A tyrosine on one of the target's helices is the landmark of this binding site, with polar residues beside it and a stretch of isoleucine, methionine and lysine side chains beyond. The target is an ankyrin repeat protein from Megamimivirinae, and the binder was a 92-residue minibinder. All structures and binding effects described here were predicted by computation, and none was measured.

Target sequence: MYYAVINENNQQSYMGNELSNHFIYFADLENICQLLCCGNKIVEVVKYNTDNITKICDGVYKSDNVEFGKEYNMNNIIDFQDLMNLGFIPHYNIINWCYDYNYIDLLMHIIKNKNIITKN

Starting binder: HNPFDPMTGAQLEAALKDLLENMEELAEVMETAKKKQKNRFRRYKEAVAAGDTKKAEKVKGEIAQAENTDAQLEGHWGDMEIELKQILDAMA

The predicted pose of the binder on its target:
């Protein structure tokens, strides 16, 4: 199962600029933290063009005709726990991401449980 | 009524260590937040000077949101200071 990080307009951006109107970057849960810079929501990828897929690095891809499914609301600790049970691997960049998007309950949970975070 | 009064000395020492580690991590987040807010004020001033009204209003919104976020972090820090005093009082 693949996931993407998108903004409130269901688009991906980097440093305030929309990345592409044709391609969406997505990853498995093990590598999705590499895409946190792209938005504030983690969503399921339920469809993508298997004939036009490009590997960016291990577990990270881009394709067109991407359709999204379930959204995970990261201001909700239950949704974070559900992602953890599915194989989400939080990296240290999640701390700044939580601060930037005002996900304070998750931020404090991570601070108090630092053993769940992977350096990188 | 100190919630740490029933704890053993060993439990109190472990709780103290954990709290100090959590406070250190939150302090690092709050220090980074101060640097980010300084940068937001600089970006705002630059946007105003350049006449970039759209960017100036966007950054002004970011400043206001950051003030609210940072106030919540200060509240959590205050709660940790209360907990610290309670642990130290229980150890005495």

The binder met the site with two helices, both touching that tyrosine, target Tyr99. Each mutant was made from and compared with the baseline, the best design so far. Residues belong to the binder unless marked as the target's.

## Mutant 1

Ala33 to Ile with Gln65 to Tyr was predicted to be strongly deleterious. Ala33, on the first helix, had rested against target Tyr99, while Gln65, on the second, had grazed target Asp100 and Asn102. The mutant had no reliable binding pose. Branched isoleucine may have crowded the target tyrosine, although the two effects could not be separated.

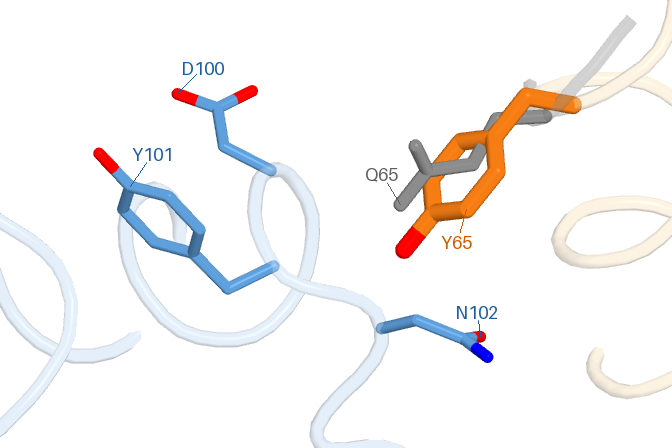
Gln65 to Tyr near target Asp100, Tyr101 and Asn102, with the old side chain gray, the new one orange and target residues blue. Here and below, any dashes link polar atoms that lie close in one sampled model; the description keeps to bonds found in a majority of the models.

## Mutant 2

Combining Asn22 to Gln with Leu73 to Glu greatly reduced predicted binding. Asn22 had touched target Lys112 and hydrogen-bonded to target Lys114, and Leu73 had lain against target Tyr99. The complex could not be modelled with confidence. One plausible cause was the cost of burying a charge where leucine had been.

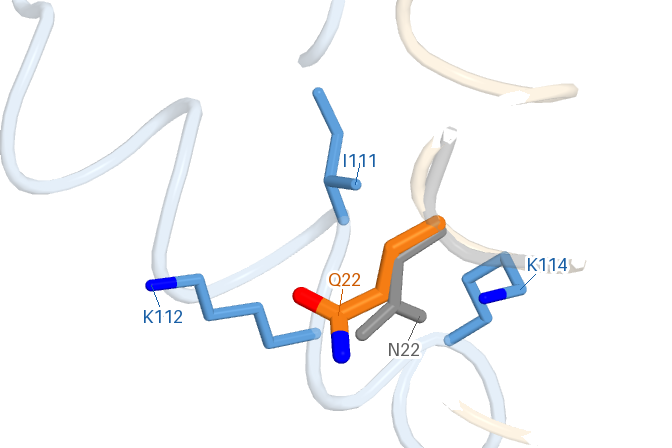
Asn22 to Gln, overlaid on the baseline pose, beside target Ile111, Lys112 and Lys114.

## Mutant 3

With Asp70 to Pro and Leu73 to Val, the design was predicted to bind far worse. Both original residues had contacted target Tyr99, and no dependable pose emerged without them. Proline lacks the backbone hydrogen that helices rely on and may have distorted the second helix, while valine has less reach than leucine.

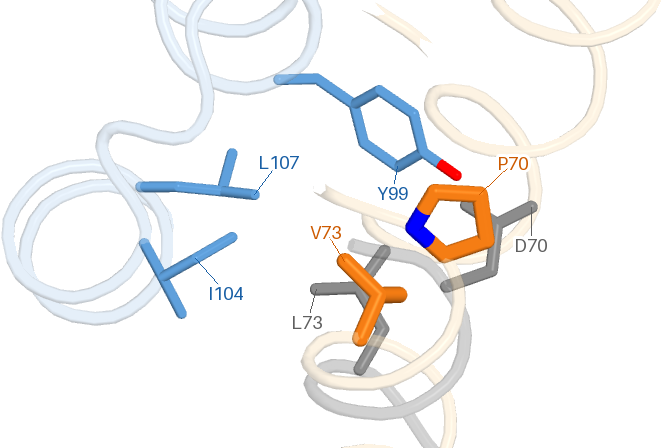
Leu73 to Val and Asp70 to Pro with target Tyr99, Ile104 and Leu107.

## Mutant 4

Glu25 to Met was predicted to strengthen binding. On the first helix, glutamate had lain against target Ile111 and Lys114. Methionine kept both and reached target Ile95, suggesting that a nonpolar side chain suited these isoleucines better than a charged one. Nearby, Asp18 gained a salt bridge to target Lys114, Glu28 hydrogen-bonded to target Tyr92, and Asn22 shifted from target Lys112 to target Ile111. This mutant became the baseline.

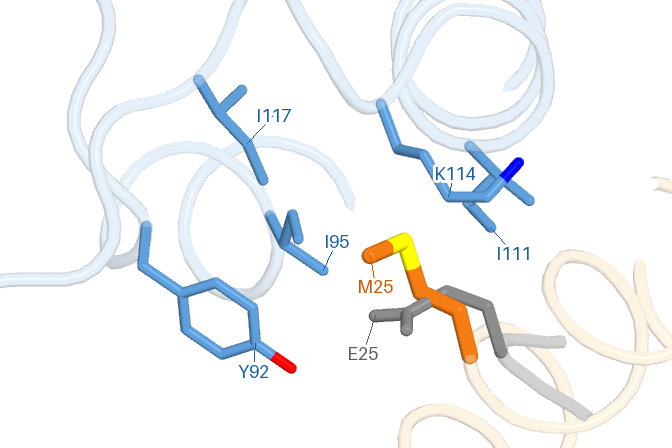
Glu25 to Met among target Tyr92, Ile95, Ile111 and Lys114.

## Mutant 5

Asn22 to Gln plus Asp70 to Leu was predicted to weaken binding. The longer glutamine touched target Ile111 and Lys112 but lost the hydrogen bond to target Lys114. Leucine gave up the aspartate's hydrogen bond and packing with target Tyr99, and Lys36 also left that ring. Either mutation could have been responsible, and neither was kept.

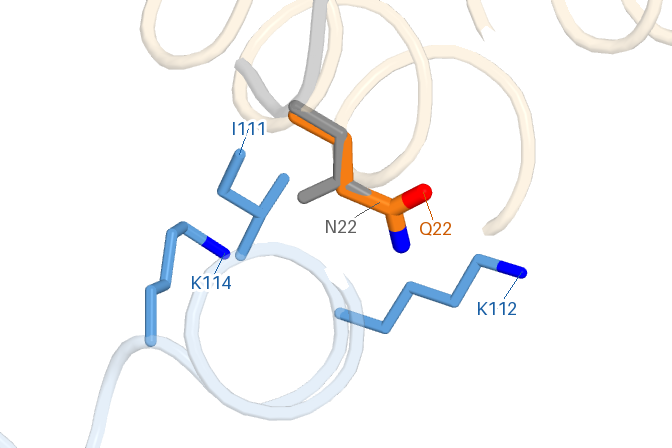
Asn22 to Gln beside target Ile111, Lys112 and Lys114.

## Mutant 6

Gln72 to Lys was predicted to be neutral. Glutamine, on the second helix, had only brushed target Asn102 and Ile104. Lysine settled against that isoleucine, apparently adding too little to matter, and the baseline stayed.

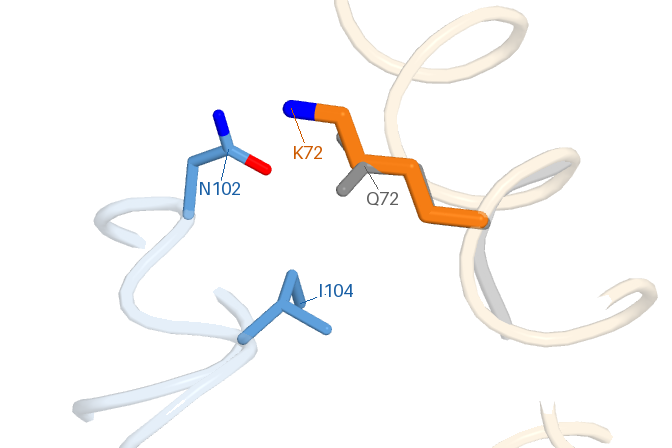
Gln72 to Lys next to target Asn102 and Ile104.

## Mutant 7

Gln65 to Phe together with Met80 to Phe improved predicted binding. The original residues had scarcely reached the target from opposite ends of the second helix's binding face. Phe65 now lay against target Tyr101 and Asn102, and Phe80 against target Met108 and Lys112. Broad, rigid rings probably covered surface that the flexible side chains had left open, though the share of each was unknown. Despite losing the Glu28 bond to target Tyr92 and the Lys36 contact with target Tyr99, this became the baseline, carrying Met25, Phe65 and Phe80.

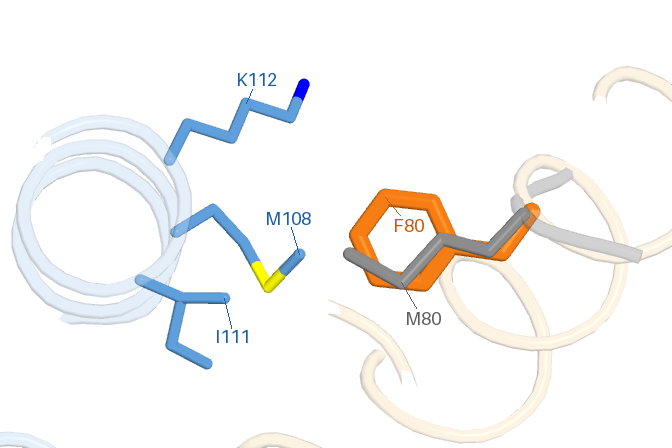
Met80 to Phe facing target Met108, Ile111 and Lys112.

## Mutant 8

Asp18 to Tyr with Thr69 to Met was predicted to weaken binding severely. Position 18 traded its salt bridge with target Lys114 for a hydrogen bond to the backbone of target Lys112. Met69 still touched target Tyr99 and Asn102, but lost threonine's hydrogen bond to the latter and its contact with target Ile104. Phe65 also came off target Tyr101. A small hydroxyl-bearing residue may fit best at position 69, although that mutation was not tested alone.

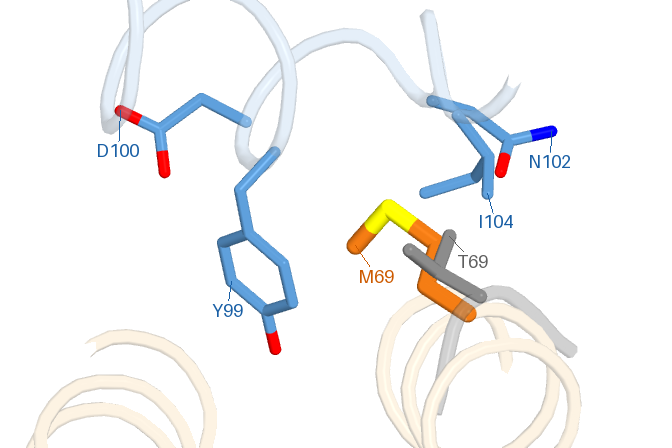
Thr69 to Met amid target Tyr99, Asp100, Asn102 and Ile104.

## Mutant 9

The pairing of Val29 to Tyr and Lys36 to Gln was predicted to be highly deleterious. Valine had touched target Tyr99, and tyrosine added target Ile95 and a hydrogen bond to target Asn96. Gln36, however, lost lysine's bond to that asparagine and its salt bridge with target Asp100. Asp18, Asn22 and Asp70 lost contacts too, so the large ring may have displaced the binder while the missing charge loosened it.

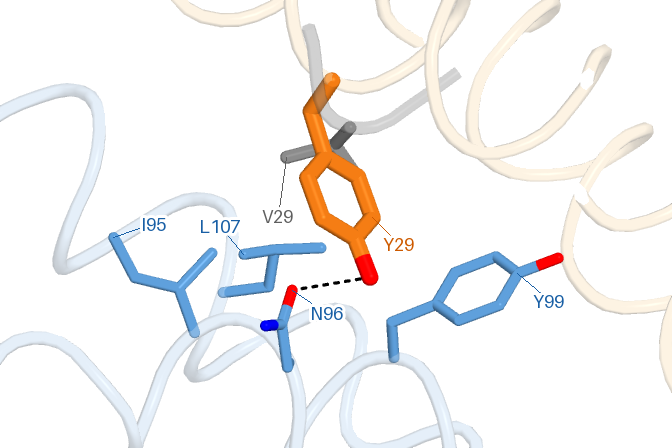
Val29 to Tyr near target Ile95, Asn96, Tyr99 and Leu107.

## Mutant 10

After Asp70 to Ala and His76 to Asn, predicted binding was essentially unchanged. Alanine lost the aspartate's hold on target Tyr99, but Lys36 moved against the ring and Arg40 hydrogen-bonded to that residue, perhaps compensating. Asn76 touched target Met108 as histidine had. Neither mutation was carried forward.

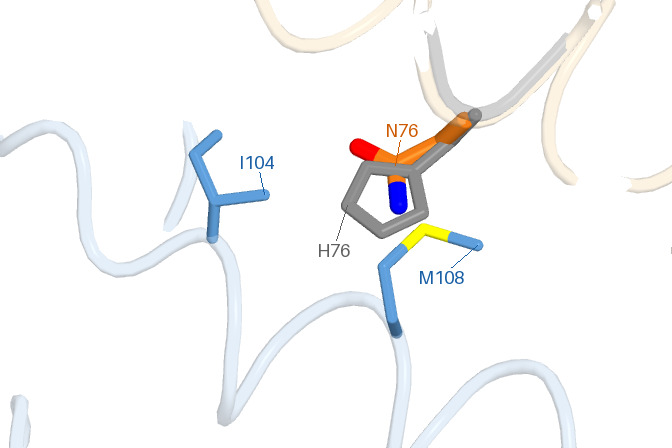
His76 to Asn with target Ile104 and Met108.

## Mutant 11

Met25 to Ile was predicted to bind about as well as the baseline. Isoleucine kept target Ile111 and Lys114 but fell short of target Ile95, while Glu21 gained contact with that lysine. Nonpolar character at position 25 therefore seemed more important than reach.

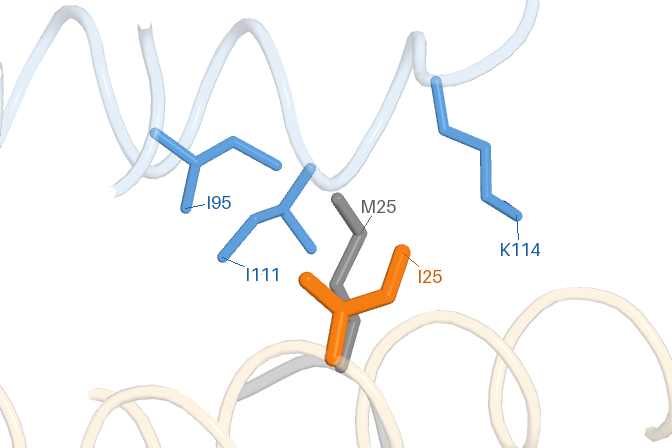
Met25 to Ile beside target Ile95, Ile111 and Lys114.

## Mutant 12

For Val29 to Leu, the prediction was neutral. Leucine retained target Tyr99 and added target Ile95 and Leu107. Meanwhile, Leu26 parted from target Met108, and Thr69 and Leu73 from target Ile104, so losses elsewhere may have cancelled the local gain.

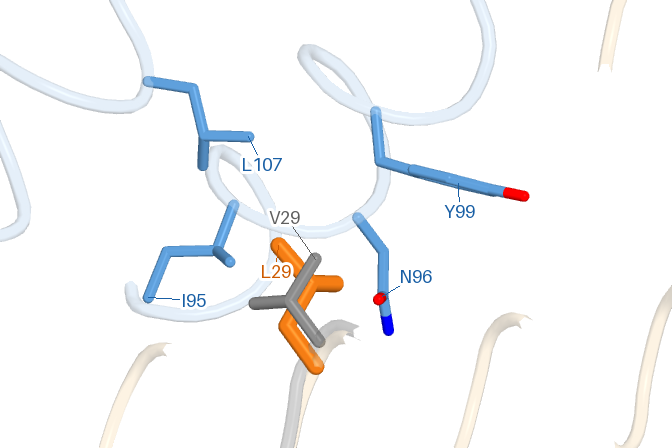
Val29 to Leu among target Ile95, Asn96, Tyr99 and Leu107.

## Mutant 13

Asp70 to Ala alone left predicted binding about the same. Its hydrogen bond and packing with target Tyr99 disappeared, and Lys36 took over from Val29 in touching the ring. The aspartate appeared dispensable, so losing its contacts was unlikely by itself to explain the earlier proline and leucine mutants.

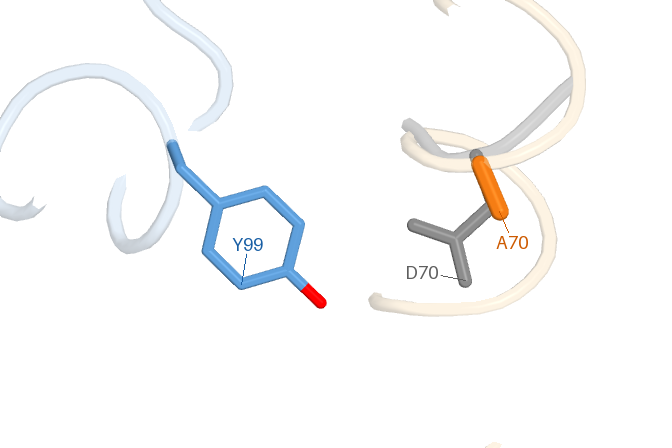
Asp70 to Ala next to target Tyr99.

## Mutant 14

Arg40 to Leu made no appreciable difference to predicted binding. Arginine, on the first helix, had only skimmed target Tyr99, and leucine made no lasting contact, as might be expected at the rim of an interface.

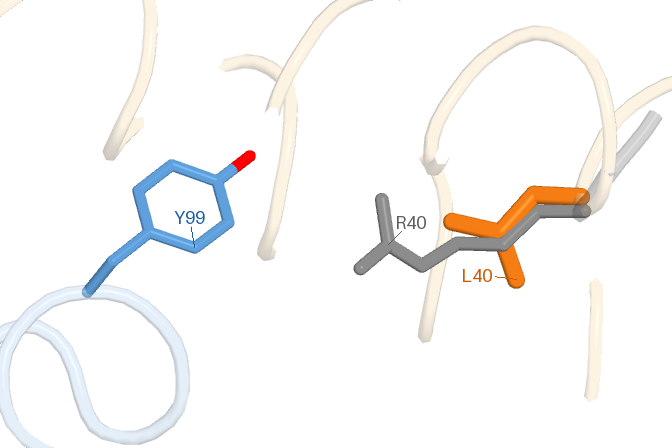
Arg40 to Leu with target Tyr99.

## Mutant 15

Asp18 to Leu was predicted to be neutral. The salt bridge with target Lys114 gave way to a glancing contact. Charge pairs at the edge of a site often contribute little because water competes for both partners, which may have applied here.

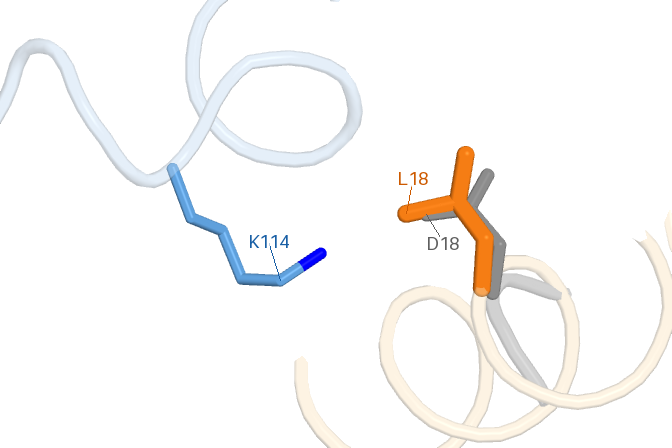
Asp18 to Leu near target Lys114.

## Mutant 16

With His76 to Ile, predicted binding held steady. Isoleucine lay against target Met108, as histidine and asparagine had, suggesting a tolerant position. Leu26 and Thr69 lost some packing, and Gln72 its hydrogen bond to target Asn102, without evident net cost.

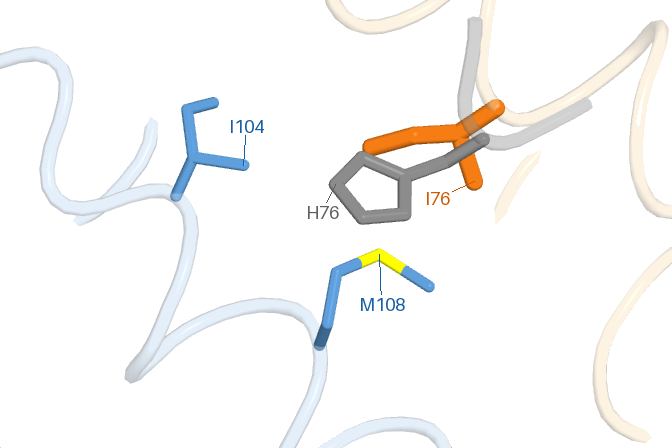
His76 to Ile facing target Ile104 and Met108.

## Mutant 17

Asp18 to Ser combined with Met25 to Phe left predicted binding effectively unchanged. Serine dropped the salt bridge to target Lys114, while phenylalanine kept methionine's partners and added target Tyr92. This fitted the view that the bridge was optional and that position 25 accepted several hydrophobic shapes.

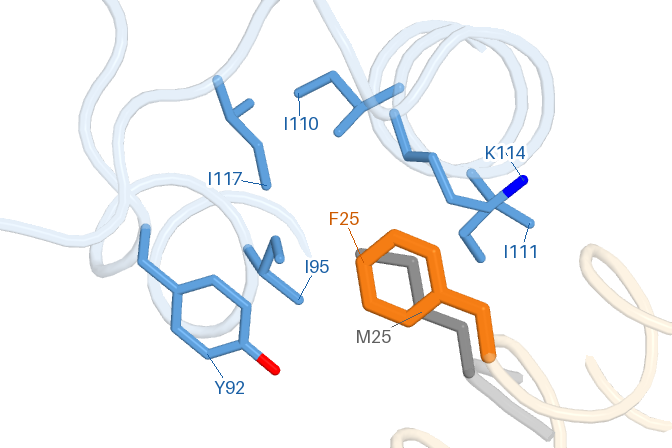
Met25 to Phe amid target Tyr92, Ile95, Ile111 and Lys114.

## Mutant 18

Ala33 to Phe with Gln72 to Ser was predicted to bind much worse. Phenylalanine kept target Tyr99 and added target Asn96, while serine stayed on target Ile104 but lost the hydrogen bond to target Asn102. Farther along the first helix, Asp18, Asn22 and Met25 all lost contacts. Bulk at position 33 may have levered that helix away, though serine could have contributed.

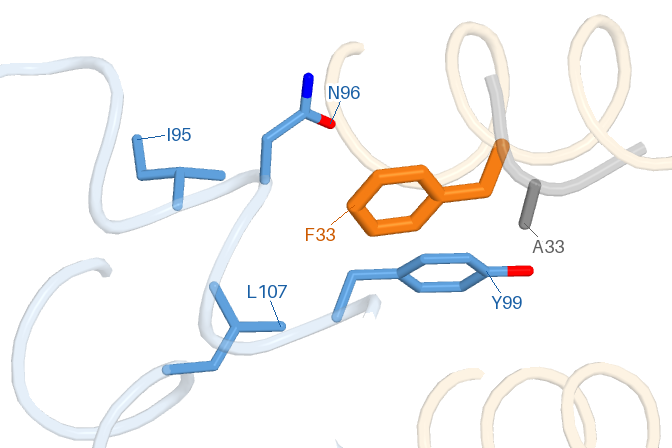
Ala33 to Phe beside target Ile95, Asn96, Tyr99 and Leu107.

## The resulting design

The best design was mutant 7, which carried Glu25 to Met, Gln65 to Phe and Met80 to Phe. It was predicted to bind far better than the starting binder, with a confidently modelled interface.

Final binder: HNPFDPMTGAQLEAALKDLLENMEMLAEVMETAKKKQKNRFRRYKEAVAAGDTKKAEKVKGEIAFAENTDAQLEGHWGDFEIELKQILDAMA

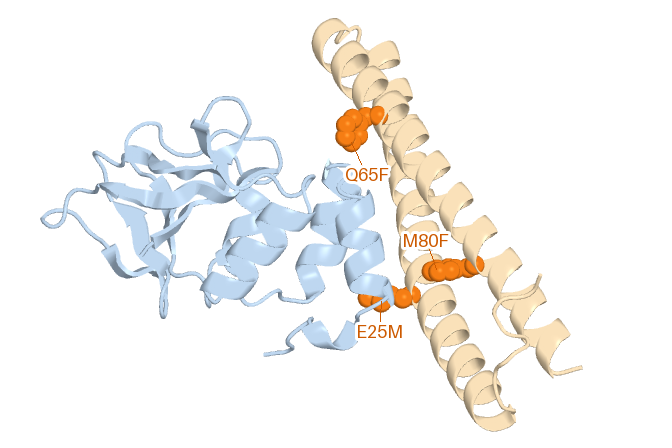
The whole final complex, with the target pale blue, the binder pale orange and side chains that differ from the start as orange spheres.

The predictions favored a hydrophobic residue at binder position 25, against target Ile111 and Lys114, where methionine, isoleucine and phenylalanine served similarly. They also favored the pair of phenylalanines at positions 65 and 80, covering target Tyr101 and Met108 respectively. Around target Tyr99, the preferred design kept a small Ala33, a modest aliphatic residue at position 29, a hydrogen-bonding Thr69 and a nonpolar Leu73, with Lys36 paired to target Asp100. Asn22 supplied a hydrogen bond to target Lys114. Positions 18, 40, 70, 72 and 76 tolerated some substitutions without gain.

The changes to avoid, all inferred from double mutants, were bulk at positions 33 and 69, tyrosine at 29 with loss of the charge at 36, glutamine at 22, a charged or shorter residue at 73, and proline within the second helix. Overall, the predictions favored added nonpolar contact toward the ends of the site while leaving the close fit around the target's tyrosine undisturbed.